The starting design was a nanobody of 123 residues, aimed at a bacterial response regulator, a class of protein that typically acts as the output half of a two-component signalling pair. Residues of both chains are numbered sequentially along the sequences shown, so the nanobody numbers do not follow an antibody scheme.

Target, response regulator: MSSRILVVDDEPLILSSIERALERVGYDVVTVSDRKGFFSAMDGGGFSLVILDLHLNDLSMEEIISATKEKSPEAGFLVISGSDSVDDLPYIQKPFMIKELRARVKEILNERS

Starting nanobody: QVQLVESGGGLVQAGGSLRLSCAASGRTFSIDFYGWFRQAPGKERESVAAIDWIKGYTHYADSVKGRFTISRDNSKNTVYLQMNSLKPEDTAVYYCAAAGELAFVRAENFDYWGQGTQVTVSS

Co-folded model of the target and the binder:
Amino acid sequence: MSSRILVVDDEPLILSSIERALERVGYDVVTVSDRKGFFSAMDGGGFSLVILDLHLNDLSMEEIISATKEKSPEAGFLVISGSDSVDDLPYIQKPFMIKELRARVKEILNERS
Amino acid sequence: QVQLVESGGGLVQAGGSLRLSCAASGRTFSIDFYGWFRQAPGKERESVAAIDWIKGYTHYADSVKGRFTISRDNSKNTVYLQMNSLKPEDTAVYYCAAAGELAFVRAENFDYWGQGTQVTVSS
Repeated sequence: MSSRILVVDDEPLILSSIERALERVGYDVVTVSDRKGFFSAMDGGGFSLVILDLHLNDLSMEEIISATKEKSPEAGFLVISGSDSVDDLPYIQKPFMIKELRARVKEILNERS
Repeated sequence: QVQLVESGGGLVQAGGSLRLSCAASGRTFSIDFYGWFRQAPGKERESVAAIDWIKGYTHYADSVKGRFTISRDNSKNTVYLQMNSLKPEDTAVYYCAAAGELAFVRAENFDYWGQGTQVTVSS
């Protein structure tokens, strides 16, 4: 079974781009753009990775982390950040190229396997 | 191996409208995303709008939301930018851009560029 990745971002074009880019290399990708979508997707669990953008207005990073630890405890995290760091979590600093995203995702999933 | 040709620029009074066109040719089957960028004298090139050619999702800069609309015509391999309620600060050279894969709507993520078309908005 392919690794299942949840992508959380409020920008539909970016969600579609990331989804397509990761699906092209064999991942099973679910995208959500708001609070309702996130909790609905997370209720099913089974994620290996949650990719999230810090600038979600209706959903805090703390809520995402807490719900993920409850419903998909095996999942890792990857934070998309406009700043240069996020202290406790793996991150990728924007702007980035799709090849960098693929490499970072592969690295994180290999570390957790 | 993708060529982009913009047209439709010109001089317009504030409050007016223009429609820019970007005709794509060449090996366009590998292009999933198109965008419009602009650059005013002395400023950095900035994103205006983008479209996922495959799925139709769009993105707009905050400064143009509600006034500009990006759209596509598959039969003509053409992307449009409808610009309404134009303001003097919209004055710039407008560039069409294309990419196969796109992480963000930023200039460095686009592979192909047109030569640009001047838009001048007088007050």

The nanobody sat on a helical face of the target, touching Pro12 to Ser17 and Glu19 to Arg24, with its third loop reaching over to the stretch from Pro95 to Arg102. Two kinds of contact dominated. Acidic side chains of the binder faced target arginines: Asp32 (CDR1) bridged Arg20 and Arg24, Asp52 (CDR2) bridged Arg20 and hydrogen-bonded Ser16, and Glu101 (CDR3) bridged Arg24 and Arg102. Around them, Phe33 lay against the target's Leu13 and Ser17, Tyr57 covered Pro12, Leu13 and Ser16, and Ala103 and Phe104 rested on the loop around Phe96. All structures and outcomes here were computed by a structure prediction model, not measured, and no experiment has confirmed them. In what follows, the parent is the best design so far, and each new design was compared with it.

The first design combined three substitutions: I51M and Y57L in CDR2, and E101R in CDR3. Predicted affinity was much lower, and the parent was kept. In the parent, Ile51 only brushed the target's Leu13, Tyr57 covered Pro12, Leu13 and Ser16, and Glu101 bridged Arg24 and Arg102 while resting on Ile98. The model could not place the new side chains reliably, so no replacement contacts can be read. Putting Arg101 where an acid had faced two arginines probably brought repulsion, but the three changes came together and their shares cannot be separated.

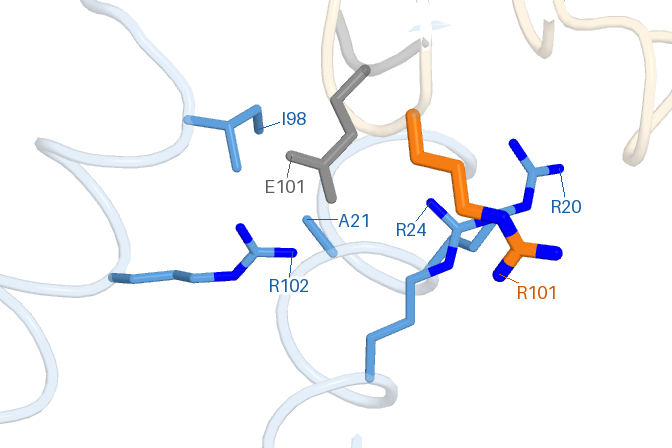
Close-up of E101R laid onto the parent's pose, with the old side chain gray, the new one orange and the target's Arg20, Ala21, Arg24, Ile98 and Arg102 blue. The close-ups each come from a single predicted structure, whose polar contacts are dashed; some don't hold up in repeat predictions, and the text doesn't count them.

The next design carried T58L in CDR2 with G100S and L102I in CDR3. It was computed to be about as favorable as the parent, which stayed in place. Leu58 and Ser100 made only marginal contacts, as Thr58 and Gly100 had. Ile102 kept the backbone hydrogen bond to the target's Ser17 and added packing on Leu13. Elsewhere, Asp52 came to rest on Leu13 and Asn109 bonded to the backbone of Phe96, while Ile54 lost its packing on Arg20. These gains and losses may roughly have cancelled.

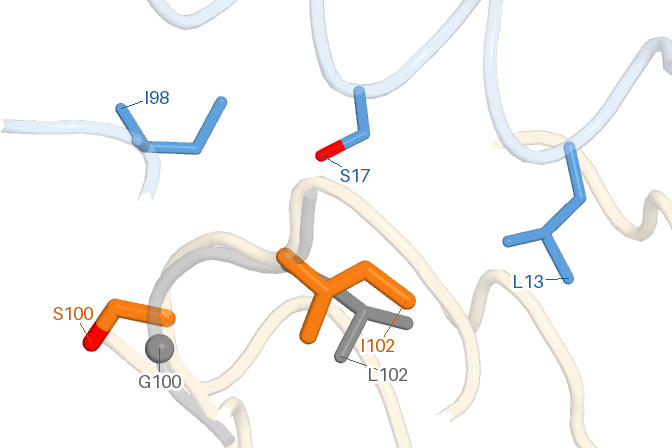
Close-up of L102I and G100S beside the target's Leu13, Ser17 and Ile98.

I51W was then tried alone in CDR2. The substitution was computed to be strongly unfavorable, and the parent did not change. Ile51 had made only slight contact with the target's Leu13, and the predicted position of Trp51 was too uncertain to interpret. A likely reason is size: the large indole may not have fitted where a medium-sized side chain had sat.

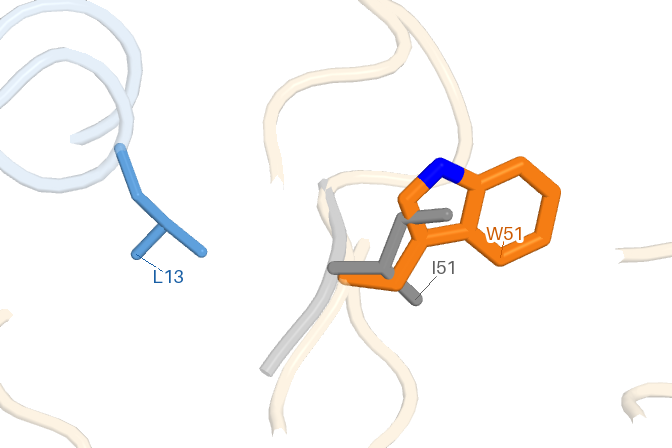
Close-up of I51W beside the target's Leu13.

F104L, in CDR3, followed. Predicted affinity was essentially unchanged, so the parent remained. Phe104 had packed on the target's Lys94, Pro95 and Phe96, and Leu104 covered the same three residues. Asn109 also gained a hydrogen bond to the backbone of Phe96. It appears that a greasy side chain was enough here and that an aromatic ring was not essential.

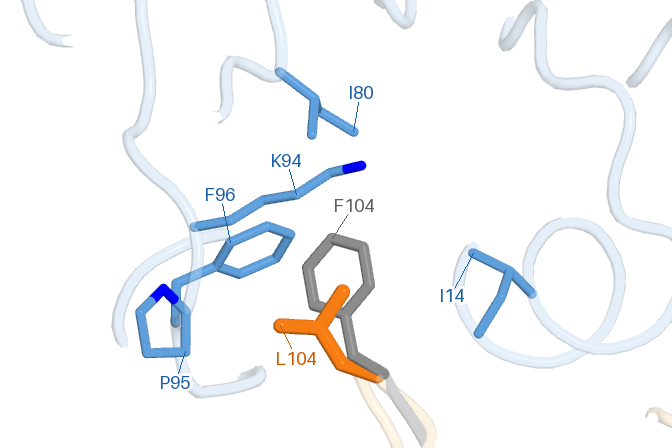
Close-up of F104L with the target's Ile14, Ile80, Lys94, Pro95 and Phe96.

In the next design, Y57W exchanged one aromatic residue for another in CDR2. Predicted affinity was much lower, and the substitution was dropped. Tyr57 had spread over the target's Pro12, Leu13 and Ser16, whereas Trp57 held on to Pro12 alone. Two new contacts, a salt bridge from Lys55 to Glu19 and packing of Phe104 on Ile14, did not make up for this. The bulkier tryptophan was probably a poor fit for the space tyrosine had filled.

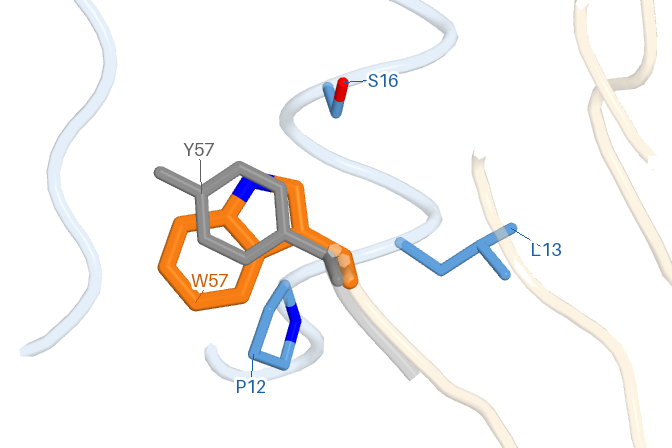
Close-up of Y57W with the target's Pro12, Leu13 and Ser16.

Three substitutions came next: A50P in CDR2, with G100D and L102A in CDR3. Together they were computed to be highly unfavorable, and the parent was retained. Pro50 packed on the target's Leu13, which Ala50 had only grazed, but Asp100 found no lasting partner and Ala102 lost the backbone hydrogen bond to Ser17. The damage spread further: Asp32 let go of Arg20, Glu101 came off Ile98 and Phe104 came off Pro95. The loss was plausibly one of a shifted binding pose, though no single substitution can be blamed.

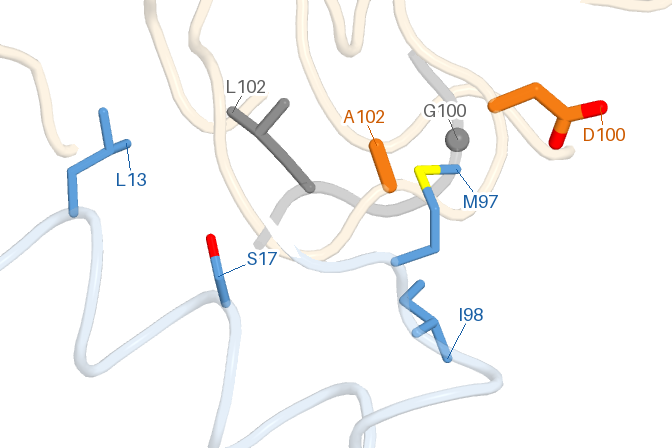
Close-up of L102A and G100D near the target's Leu13, Ser17, Met97 and Ile98.

D32E lengthened an acidic side chain in CDR1 by one carbon. Predicted affinity was higher, and the design became the new parent. Asp32 had bridged the target's Arg20 and Arg24, and Glu32 bridged the same pair. The contact list therefore does not show where the gain came from; the longer side chain may simply have reached the two arginines more comfortably.

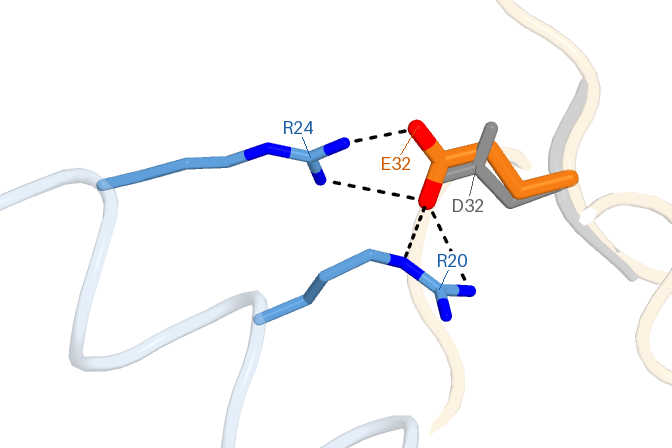
Close-up of D32E facing the target's Arg20 and Arg24.

On this parent, G100R was tried alone in CDR3. It was computed to be neither more nor less favorable to any clear degree, and was not carried forward. Gly100 had no settled contact with the target, while Arg100 came close to Arg24, a residue of the same charge. Some repulsion would be expected, yet the prediction showed no clear penalty, and the contacts do not say what offset it.

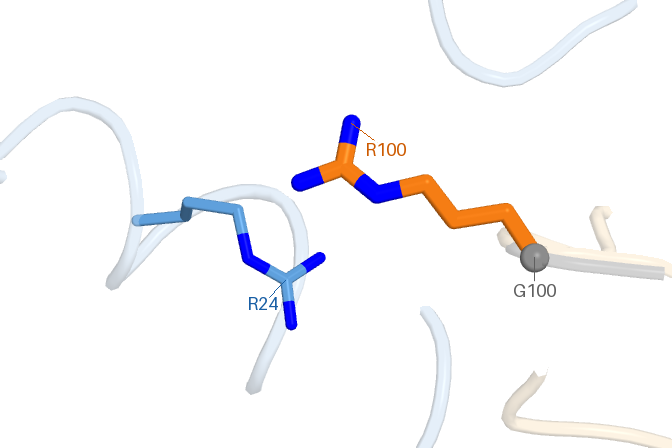
Close-up of G100R near the target's Arg24.

E108G removed a charged side chain near the end of CDR3. The outcome was level with the parent, which was kept. Glu108 had touched the target's Met97 only lightly, and Gly108 did the same. With so little contact to lose, a flat result is unsurprising.

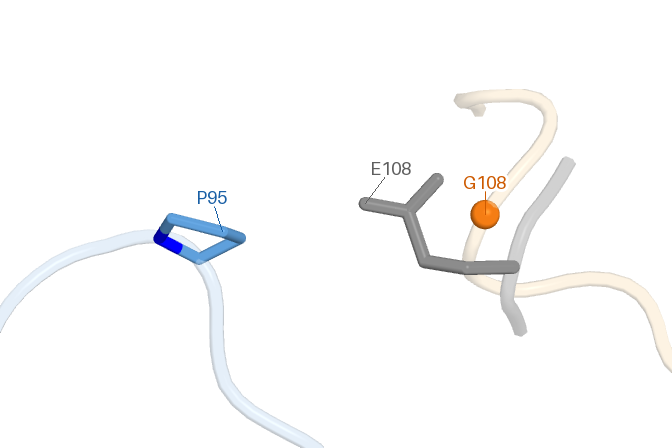
Close-up of E108G near the target's Pro95.

One position along, N109Q lengthened an amide side chain. This substitution was computed to be favorable, and the design became the parent. Asn109 had made slight contact with the target's Phe96 and Met97; Gln109 formed a hydrogen bond to the backbone of Phe96. The salt bridge from Glu101 to Arg24 disappeared from the model, yet the balance was still positive. The extra length probably helped the amide reach its partner.

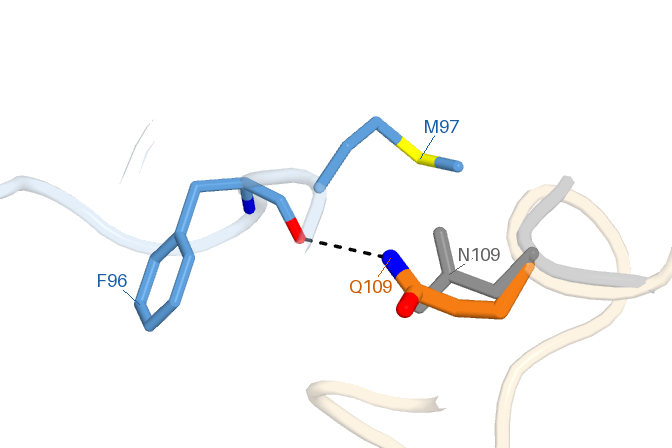
Close-up of N109Q with the target's Phe96 and Met97.

A50L enlarged a small residue in CDR2. Predicted affinity was lower, and the parent stood. Both Ala50 and Leu50 made only faint contact with the target's Leu13, so the added bulk earned no new packing. It may instead have crowded its surroundings, although the contacts do not show this directly.

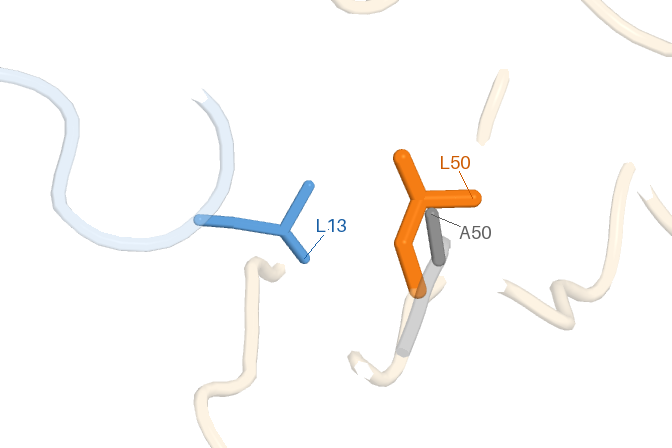
Close-up of A50L beside the target's Leu13.

H59L, also in CDR2, replaced a polar ring with an aliphatic chain. There was no meaningful change in predicted affinity, and the parent was left as it was. His59 had lightly touched the target's Glu11 and Leu13 in this parent; Leu59 packed on both, and Asp52 also came to rest on Leu13. The additional greasy contact seems to have been worth little at this position.

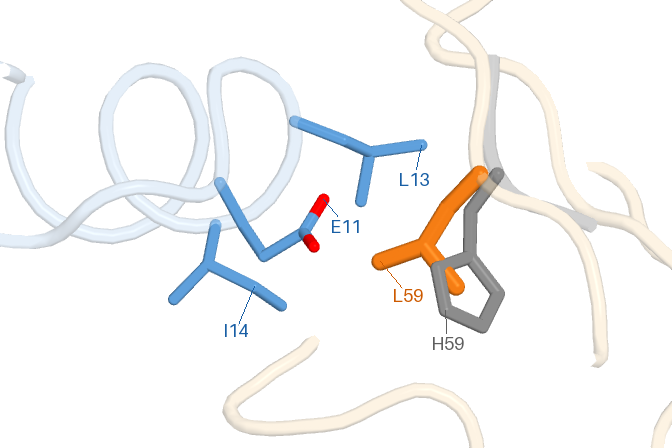
Close-up of H59L with the target's Glu11, Leu13 and Ile14.

D52L put an aliphatic side chain in place of an acid in CDR2. Predicted affinity fell steeply, and the substitution was not kept. Asp52 had hydrogen-bonded the target's Ser16 and bridged Arg20, while Leu52 only skimmed Leu13 and Ser16. Ile54 also lost its packing on Arg20, and the return of the salt bridge between Glu101 and Arg24 did not compensate. Leucine has no charge to offer an arginine, which probably accounts for much of the loss.

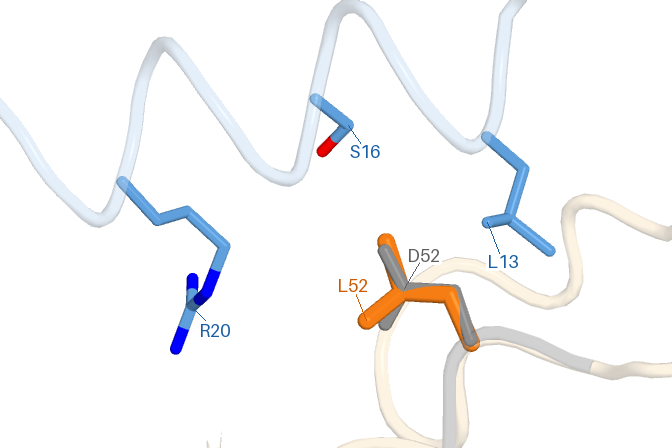
Close-up of D52L with the target's Leu13, Ser16 and Arg20.

The following design joined I54L in CDR2 to A103D and F104Y in CDR3. Predicted affinity was far lower, and the parent was unchanged. Ile54 had packed on the target's Arg20, Ala103 on Phe96 and Ile98, and Phe104 on Lys94, Pro95 and Phe96. None of the three new side chains was placed with any confidence. Burying a charged Asp103 against greasy residues was a likely problem, but the design does not isolate it from the other two changes.

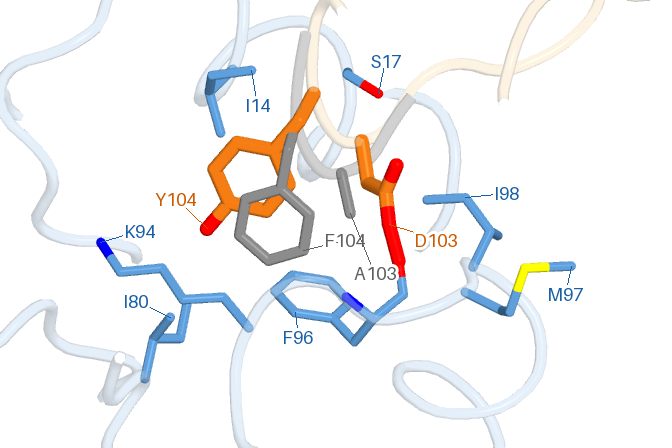
Close-up of F104Y and A103D with the target's Ile14, Ser17, Ile80, Lys94, Phe96, Met97 and Ile98.

Another triple came next: K55R in CDR2, with G100R and F104S in CDR3. Predicted affinity was higher, and all three substitutions passed into the new parent. Lys55 had barely met the target's Ser16 and Arg20; Arg55 hydrogen-bonded Ser16, bridged Glu19 and packed on Arg20 despite the like charge. Arg100 packed on Arg24, again with like charges close together. Ser104 gave up the packing on Lys94, Pro95 and Phe96 and kept only a slight touch on Ile14. Glu101 regained its bridge to Arg24, and Gln109 packed on Met97. The new contacts of Arg55 offer the plainest explanation, but the credit belongs to the group.

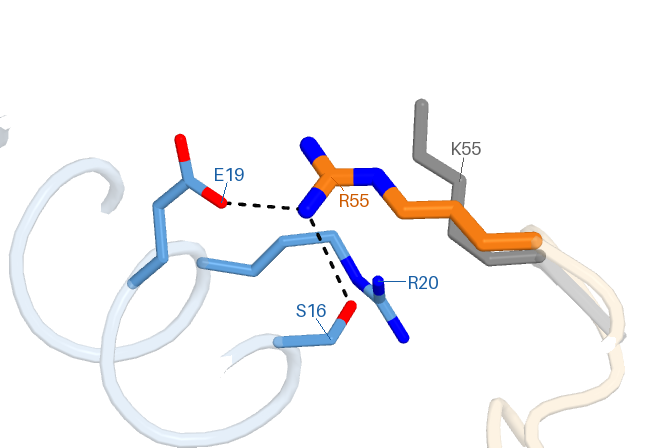
Close-up of K55R with the target's Ser16, Glu19 and Arg20.

D52S then returned to the acid in CDR2, this time with a small polar replacement. It was computed to be strongly unfavorable, and the parent was kept. Asp52 had again bonded Ser16 and bridged Arg20, but Ser52 merely brushed the target's Leu13. Arg55 also lost its hydrogen bond to Ser16 and its packing on Arg20. Serine is polar but uncharged, so the missing negative charge was probably what mattered.

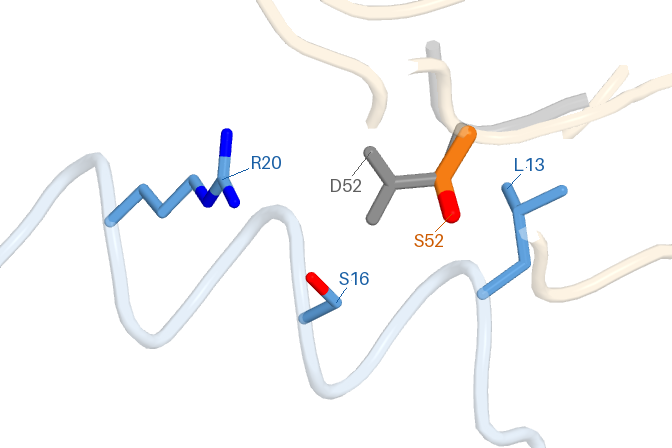
Close-up of D52S with the target's Leu13, Ser16 and Arg20.

The best design overall was therefore the one carrying D32E, N109Q, K55R, G100R and F104S, with a predicted affinity far higher than that of the starting nanobody.

Final nanobody: QVQLVESGGGLVQAGGSLRLSCAASGRTFSIEFYGWFRQAPGKERESVAAIDWIRGYTHYADSVKGRFTISRDNSKNTVYLQMNSLKPEDTAVYYCAAARELASVRAEQFDYWGQGTQVTVSS

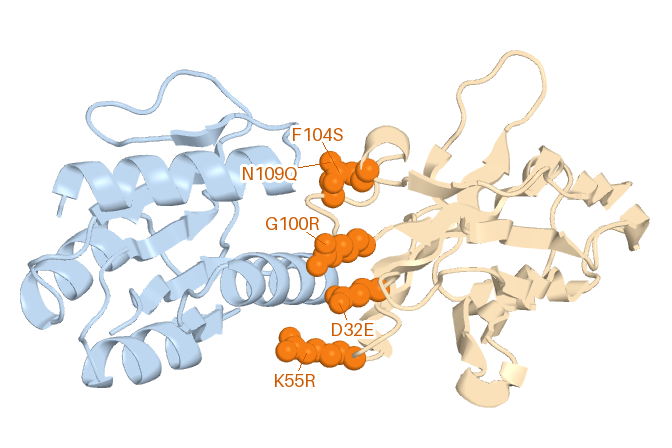
The whole final complex, with the target pale blue, the binder pale orange and the side chains that differ from the start shown as orange spheres.

Taken together, the predictions favored a binder that met this target's arginines with acids. Position 52 gave the clearest lesson: aspartate bridged Arg20 and bonded Ser16, and both leucine and serine cost a great deal. At position 32 an acid served well, and glutamate was preferred to aspartate. Glu101 faced Arg24 and Arg102, and keeping it acidic looks sensible, though its reversal to arginine was tested only alongside other changes.

The packing positions in CDR2 favored side chains of the right size. Tyrosine was preferred at 57, where tryptophan did badly alone and leucine appeared only in a failed group. Position 51 did not accept tryptophan, and position 50 was better small than as leucine. In CDR3, glutamine at 109 was favored for its bond to the backbone of Phe96. Arginine at 55 looked promising beside Glu19, but it was tested only together with G100R and F104S; G100R alone, on an earlier parent, had made no clear difference.

Other places were more forgiving. Position 104 accepted leucine, and serine within a favorable group; position 59 accepted leucine, and position 108 glycine. The things to avoid, on these predictions, were losing the acid at 52 and adding bulk at 50 or 51. An acid at 103, beside Phe96 and Ile98, also looks risky, although that rests on a single combined design.